Nanobody design against ribosomal protein bS6

A tyrosine on a loop beside a largely hydrophobic β-sheet is the landmark of this site on bS6, a small ribosomal subunit protein, here from Aquificota. All structures were computed, and every statement about binding is a prediction drawn from a modelled interface rather than a measurement.

Target sequence: MRYYELVFVLKPTLTEEEISSKVESVQSLITSNGGEIYNFEKWGRKELAYPIQNFNSGYYFIINFKTENYELPSKLEYNLRLDEDVIRFLAFKTKPPKKEEVKEETSAEKVEAAE

Starting nanobody: EVQLVESGGGLVQPGGSLRLSCAASGRTSSIAKMAWFRQAPGQEREFVAGININLAPLLYADSVRGRFTNSRDNSKNTLYLQMNSLRAEDTAVYYCAATSSIRGPFAFTVGNMEYWGQGTLVTVSS

The two are predicted to dock like this:
Amino acid sequence: MRYYELVFVLKPTLTEEEISSKVESVQSLITSNGGEIYNFEKWGRKELAYPIQNFNSGYYFIINFKTENYELPSKLEYNLRLDEDVIRFLAFKTKPPKKEEVKEETSAEKVEAAE
Amino acid sequence: EVQLVESGGGLVQPGGSLRLSCAASGRTSSIAKMAWFRQAPGQEREFVAGININLAPLLYADSVRGRFTNSRDNSKNTLYLQMNSLRAEDTAVYYCAATSSIRGPFAFTVGNMEYWGQGTLVTVSS
């Protein structure tokens, strides 16, 4: 079992519907190839510190997944590199989460996420 | 190795502006993340603003969002912090930091920074 984090950035000209469709297709690529998604974060539109493909902003997403298919990260990167709506991505191996169960936003009793 | 040199600190009135610079030299191609931290007297060093070099997002602490703008000049390997609407609470020594680690691409903690500048003092006082 290996744990991965994917960060990908969509061009800012996409509509909400196009964004949702693209995110779903990335998630499906992971789940259809033996990946299990255990965290998904929408970071929204962020201004870029430098232009990418002449864009000055982009929509940022984080997917944490685990898999026994060790070819999955390479397949994911191959598909994202060919996707015209994806202006940046980075996938890398991570440590297992201390508690794999993803819960709702931090409750008072679970505020110790600093380390 | 990597060397970081901050400049642009000084004395400014409340509501004023300053622009900090951090010049990186040495093995700068290995840098994955850069950030500004600050330390007020008697306080711990705290995150202010950061960038993941490959992914390019502008990331800010809540206390400075909307007032500070982080940017990078790739041709000069220089990180800038434009500080507007300065308040007395912004008084601190400001540090530039960098790391070659790609882990936690949006996590900026003192413990995950490998390189530090010597700091530049910003004083906001009327």

Numbering runs sequentially along each chain, without an antibody scheme. At the start, the binder's CDR2 lay along the target's E47–Y50 stretch and reached Y60 and L90, while CDR3 covered V7, W43, I62 and F92. Every mutation below was made in the binder.

Step 1. R103P replaced a CDR3 arginine that sat close to the target's K95. The variant outperformed the starting design in silico and became the running best. The proline grazed target F92, and binder P105 lost contact with target E5. Removing a positive charge from beside a lysine probably helped.

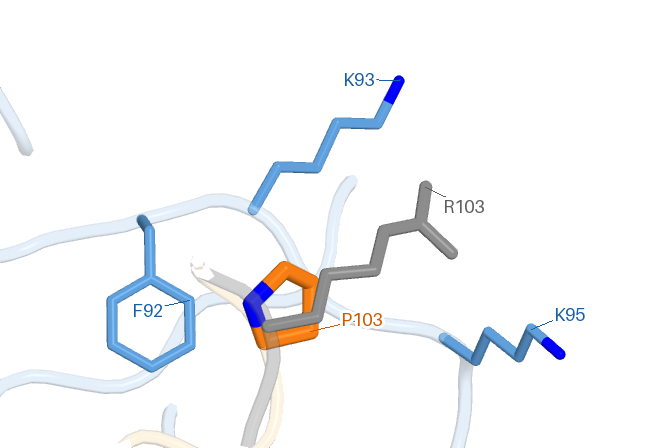
R103P beside target F92, K93 and K95, with the old side chain gray, the new one orange and target residues blue. These views use one predicted model apiece and draw its polar contacts as dashes; the text counts only contacts that most of the models share.

Step 2. P103R and A107R changed that proline, which grazed target F92, and a CDR3 alanine with no consistent target contact. Predicted binding was essentially unchanged, and neither was kept. R103 brushed target K95 and R107 brushed E112, while binder L55 left target F89. The second arginine may have offset the first, but their effects were not separated.

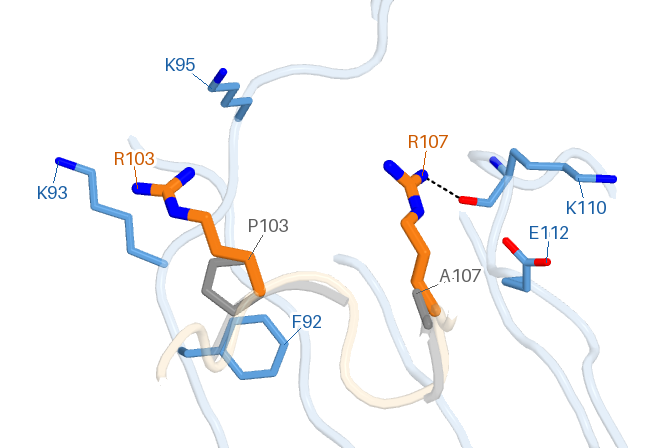
P103R and A107R with target F92, K93, K95, K110 and E112.

Step 3. F106P removed a CDR3 ring that rested against target V7, W43, Y60 and I62. It was predicted to weaken binding and was dropped. No reliable bound arrangement emerged, so the new contacts were unknown. Proline may have been too short for this hydrophobic patch, or too restrictive for the loop.

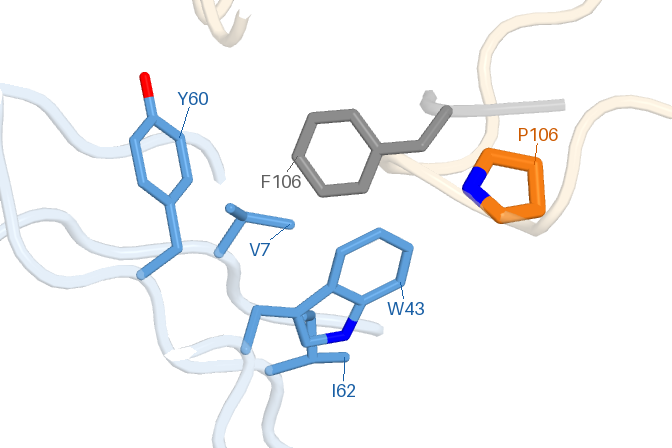
F106P with target V7, W43, Y60 and I62.

Step 4. P105T altered a CDR3 proline lying against target F92. The variant performed on a par with the running best in silico and was not adopted. Threonine hydrogen-bonded to target E5 and touched V7, but binder L55 lost target F89 and L90, and binder L58 lost E47. The gains and losses plausibly cancelled.

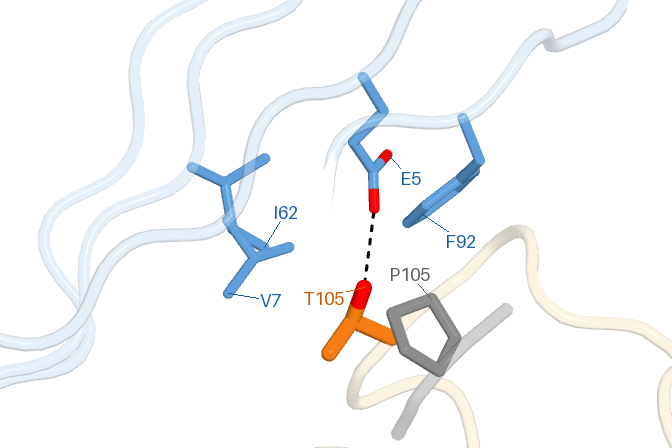
P105T with target E5, V7, I62 and F92.

Step 5. A56S added a hydroxyl to a CDR2 alanine that touched target Y50 and shared a backbone hydrogen bond with A49. It underperformed in silico and was discarded. The complex could not be modelled with confidence. One possible reason is that a hydroxyl is costly to bury in a snug, nonpolar spot.

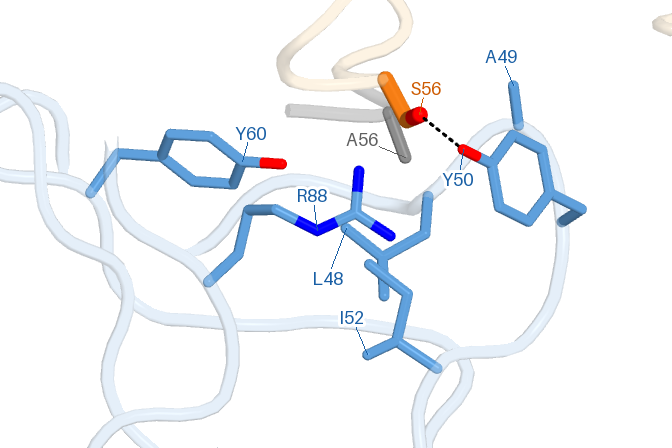
A56S with target L48, A49, Y50 and Y60.

Step 6. P57A replaced the next CDR2 residue, a proline resting on target Y60. It was predicted to strengthen binding greatly and was carried forward. Alanine kept that contact, the backbone of binder A56 gained a hydrogen bond to Y60, and binder I102 and P103 settled against target L90 and F92, respectively. Binder L58 lost its backbone bond to E47, and F106 left Y60. Removing the proline's constraint probably let CDR2 seat more comfortably.

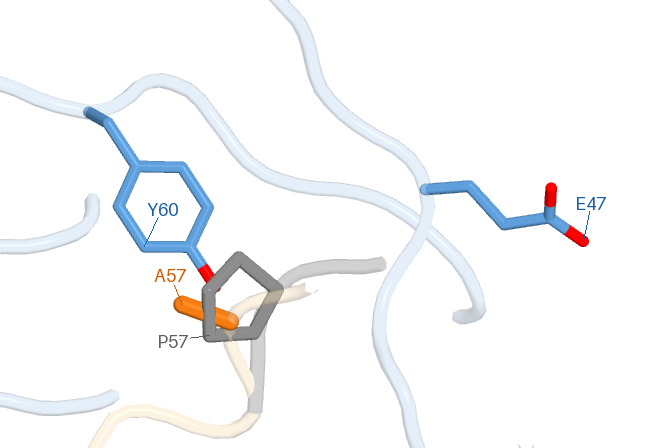
P57A with target E47 and Y60.

Step 7. I53L and F106L changed a CDR2 isoleucine whose backbone hydrogen-bonded to target Y50, and the ring now touching V7, W43 and I62. Together they underperformed the running best in silico, and both were dropped. The leucines preserved those interactions, but binder L58 lost target E47 and framework N74 lost Y50. The altered shapes may have loosened neighbouring contacts, though this step could not assign the cost to either mutation.

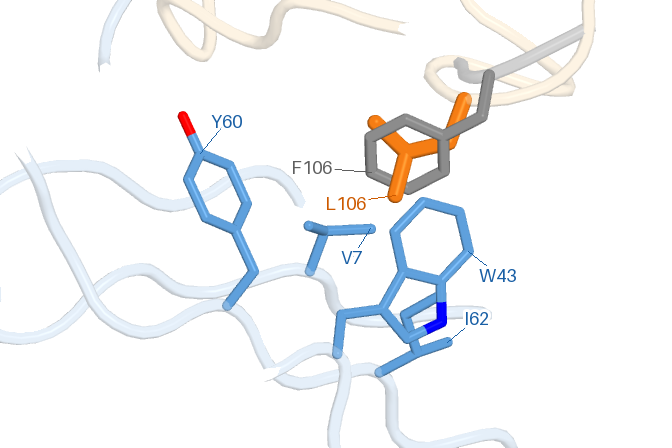
F106L with target V7, W43, Y60 and I62.

Step 8. A56P came with P103Q. The alanine had nestled against target L48 and Y50, with backbone bonds to A49 and Y60, and the proline had rested on F92. The pair was predicted to weaken binding and was not kept. The binder moved on the target: P56 held the A49 bond but not the Y60 bond, and Q103 only skimmed F92, K93 and T94. Binder I53 and N74 lost target Y50, although L58 regained its backbone bond to E47. Either mutation could have been responsible.

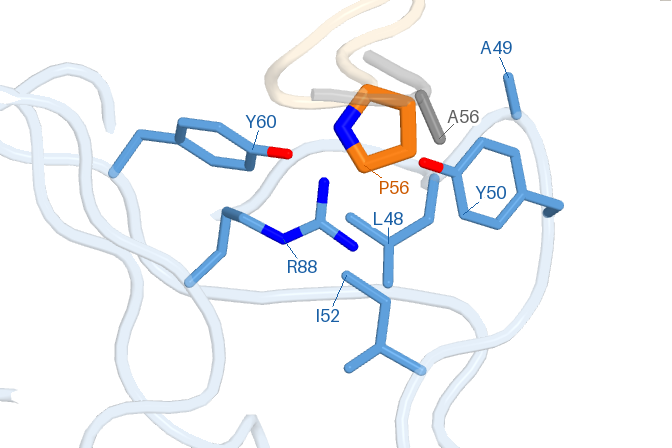
A56P with target L48, A49, Y50 and Y60, the old binder laid onto the new pose.

Step 9. F106L, this time alone, replaced the ring touching target V7, W43 and I62. It underperformed in silico, so phenylalanine stayed. Leucine reached W43 and I62 but not V7, while binder I102 lost target L90 and P103 lost F92. In this background, the larger ring apparently helped hold CDR3 against the sheet.

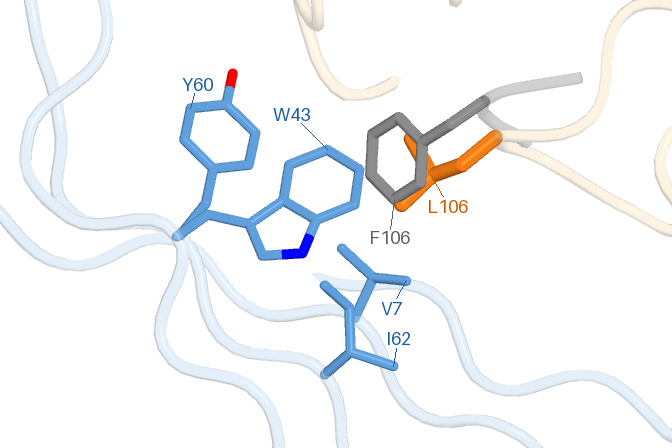
F106L with target V7, W43, Y60 and I62.

Step 10. P103K put lysine in place of the proline resting on target F92. Binding was predicted to weaken, and the proline was retained. Lysine found no lasting partner, binder I102 also left F92, and binder L58 left E47. A flexible, positive side chain probably suited this spot poorly, with target K93 and K95 nearby.

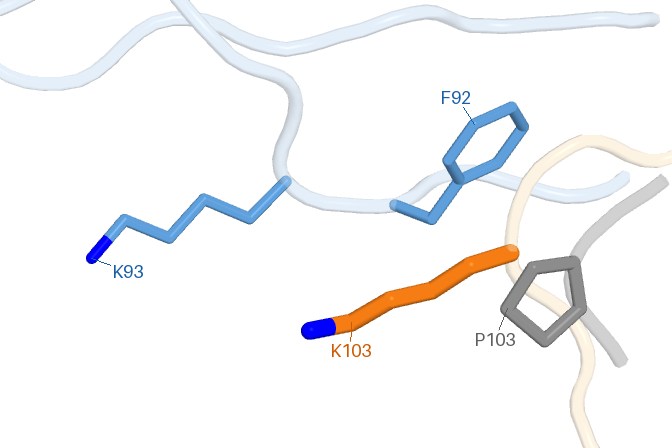
P103K with target F92 and K93.

Step 11. A56I enlarged the alanine tucked against target L48 and Y50 and bonded to A49 and Y60. It underperformed by a wide margin in silico and was rejected. Isoleucine reached further, to target I52 and R88, but the binder was displaced. The bond from position 56 to Y60 disappeared, as did the hold of binder I53 and N74 on Y50. The branched side chain probably did not fit without prying CDR2 out of place.

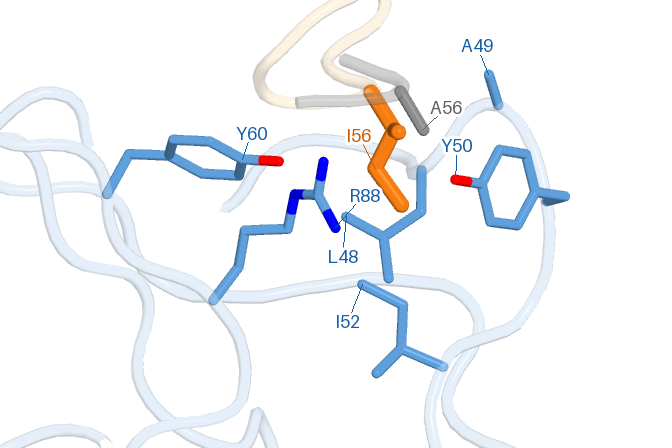
A56I with target L48, A49, Y50, I52, Y60 and R88, the old binder laid onto the new pose.

Step 12. L55I and L58I reshaped two CDR2 leucines. The first had touched target V7, F89 and L90, with a backbone bond to Y60, and the second had lain along E47, L48 and A49. The pair outperformed the running best in silico, and both were kept. I55 traded F89 for contact with Y60 while keeping its bond, and I58 held the same neighbours. Binder A57 gained a backbone bond to Y60, and N54 lost its bond to R88. β-branching may have favoured an extended backbone here, but neither mutation was tested alone.

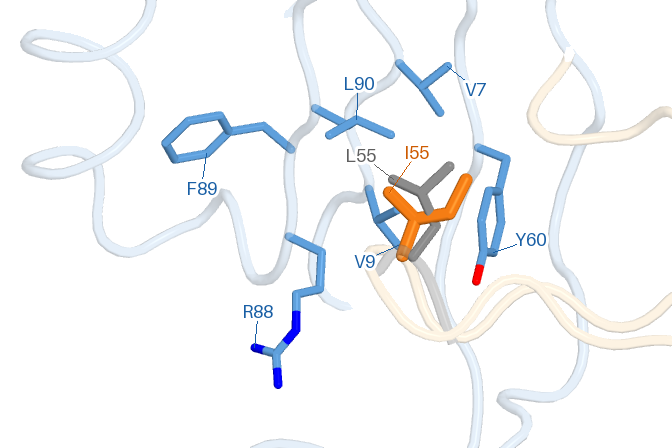
L55I with target V7, Y60, F89 and L90, the old binder laid onto the new pose.

Step 13. N54I and F106L changed a CDR2 asparagine now lying against target L90, and the ring touching V7, W43 and I62. The combination was predicted to strengthen binding and became the running best. I54 stayed against L90, while L106 touched only W43. A hydrophobic partner for L90 was the likelier source of the gain, since F106L alone had underperformed. However, that was in a different background, and N54I was never isolated.

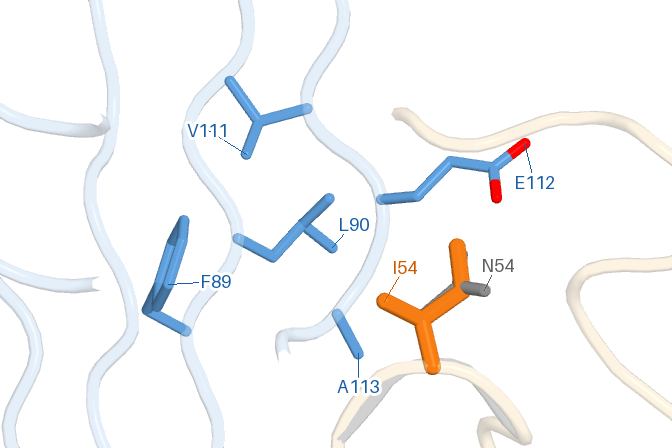
N54I with target F89 and L90.

Step 14. A56I was tried in this updated design, where alanine still touched target L48 and Y50 and bonded to A49 and Y60. It was predicted to weaken binding sharply and was discarded. Isoleucine reached target R88, the binder again changed position, and the bond from 56 to Y60 was lost. Binder I53 and N74 let go of Y50, and framework R72 lost a backbone bond to A49. Crowding again seemed the likely cause.

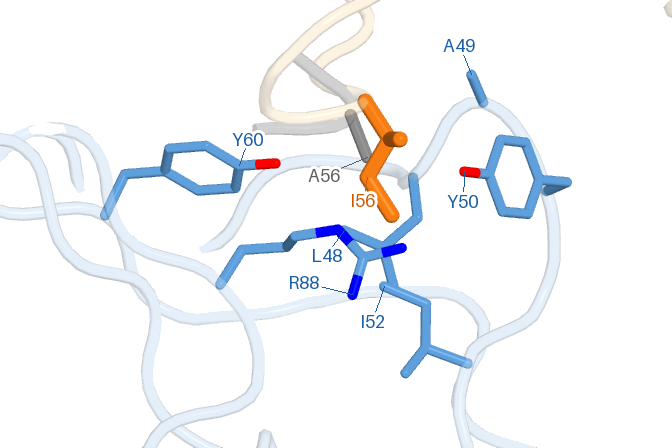
A56I with target L48, A49, Y50, Y60 and R88.

Step 15. P105R replaced the proline resting on target F92. The variant underperformed in silico and was not kept. Arginine formed salt bridges with target E5 and E41 and touched V7, W43, I62 and F92, while binder P103 lost F92. These richer contacts did not explain the result, although confining a long, charged side chain may have carried a cost.

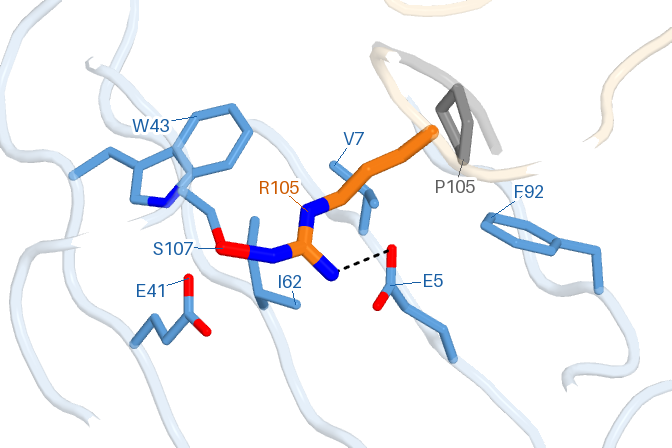
P105R with target E5, V7, E41, W43, I62 and F92, the old binder laid onto the new pose.

The best design overall came from step 13 and carried N54I, L55I, P57A, L58I, R103P and F106L. It far outperformed the start in silico, with a confidently modelled interface.

Final nanobody: EVQLVESGGGLVQPGGSLRLSCAASGRTSSIAKMAWFRQAPGQEREFVAGINIIIAAILYADSVRGRFTNSRDNSKNTLYLQMNSLRAEDTAVYYCAATSSIPGPLAFTVGNMEYWGQGTLVTVSS

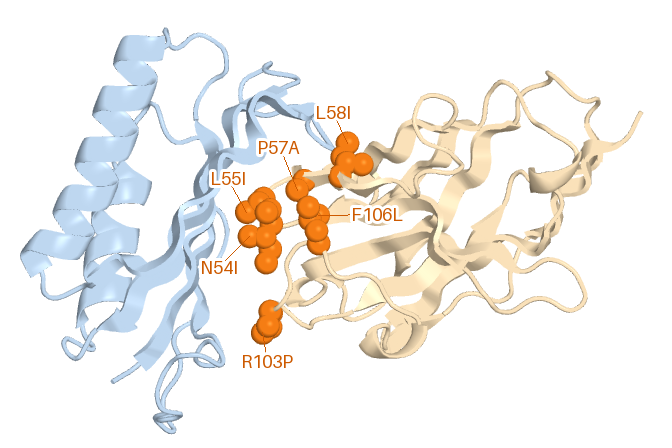
The final complex, with the target pale blue, the binder pale orange and side chains that differ from the start as orange spheres.

The predictions favour a CDR2 anchored through its backbone: binder 53 to target Y50, 56 to A49, and 55 through 57 to Y60, supported by framework R72 and N74. Small side chains suit the centre, with alanine at both 56 and 57. Hydrophobic residues suit the flanks, with isoleucines at 54 and 55 against target L90 and at 58 along E47–A49, although these were only tested in paired mutations.

In CDR3, the models favour nonpolar cover for target F92 from I102, P103 and P105, with threonine tolerated at 105. Position 106 calls for a sizeable hydrophobic residue against W43, and leucine appeared in an improved design only alongside N54I. They disfavour bulk or a hydroxyl at 56, proline at 57 or 106, lysine at 103 and arginine at 105. Extra contacts alone were a poor guide to predicted binding, especially when they came at the expense of the hold on Y50 and Y60.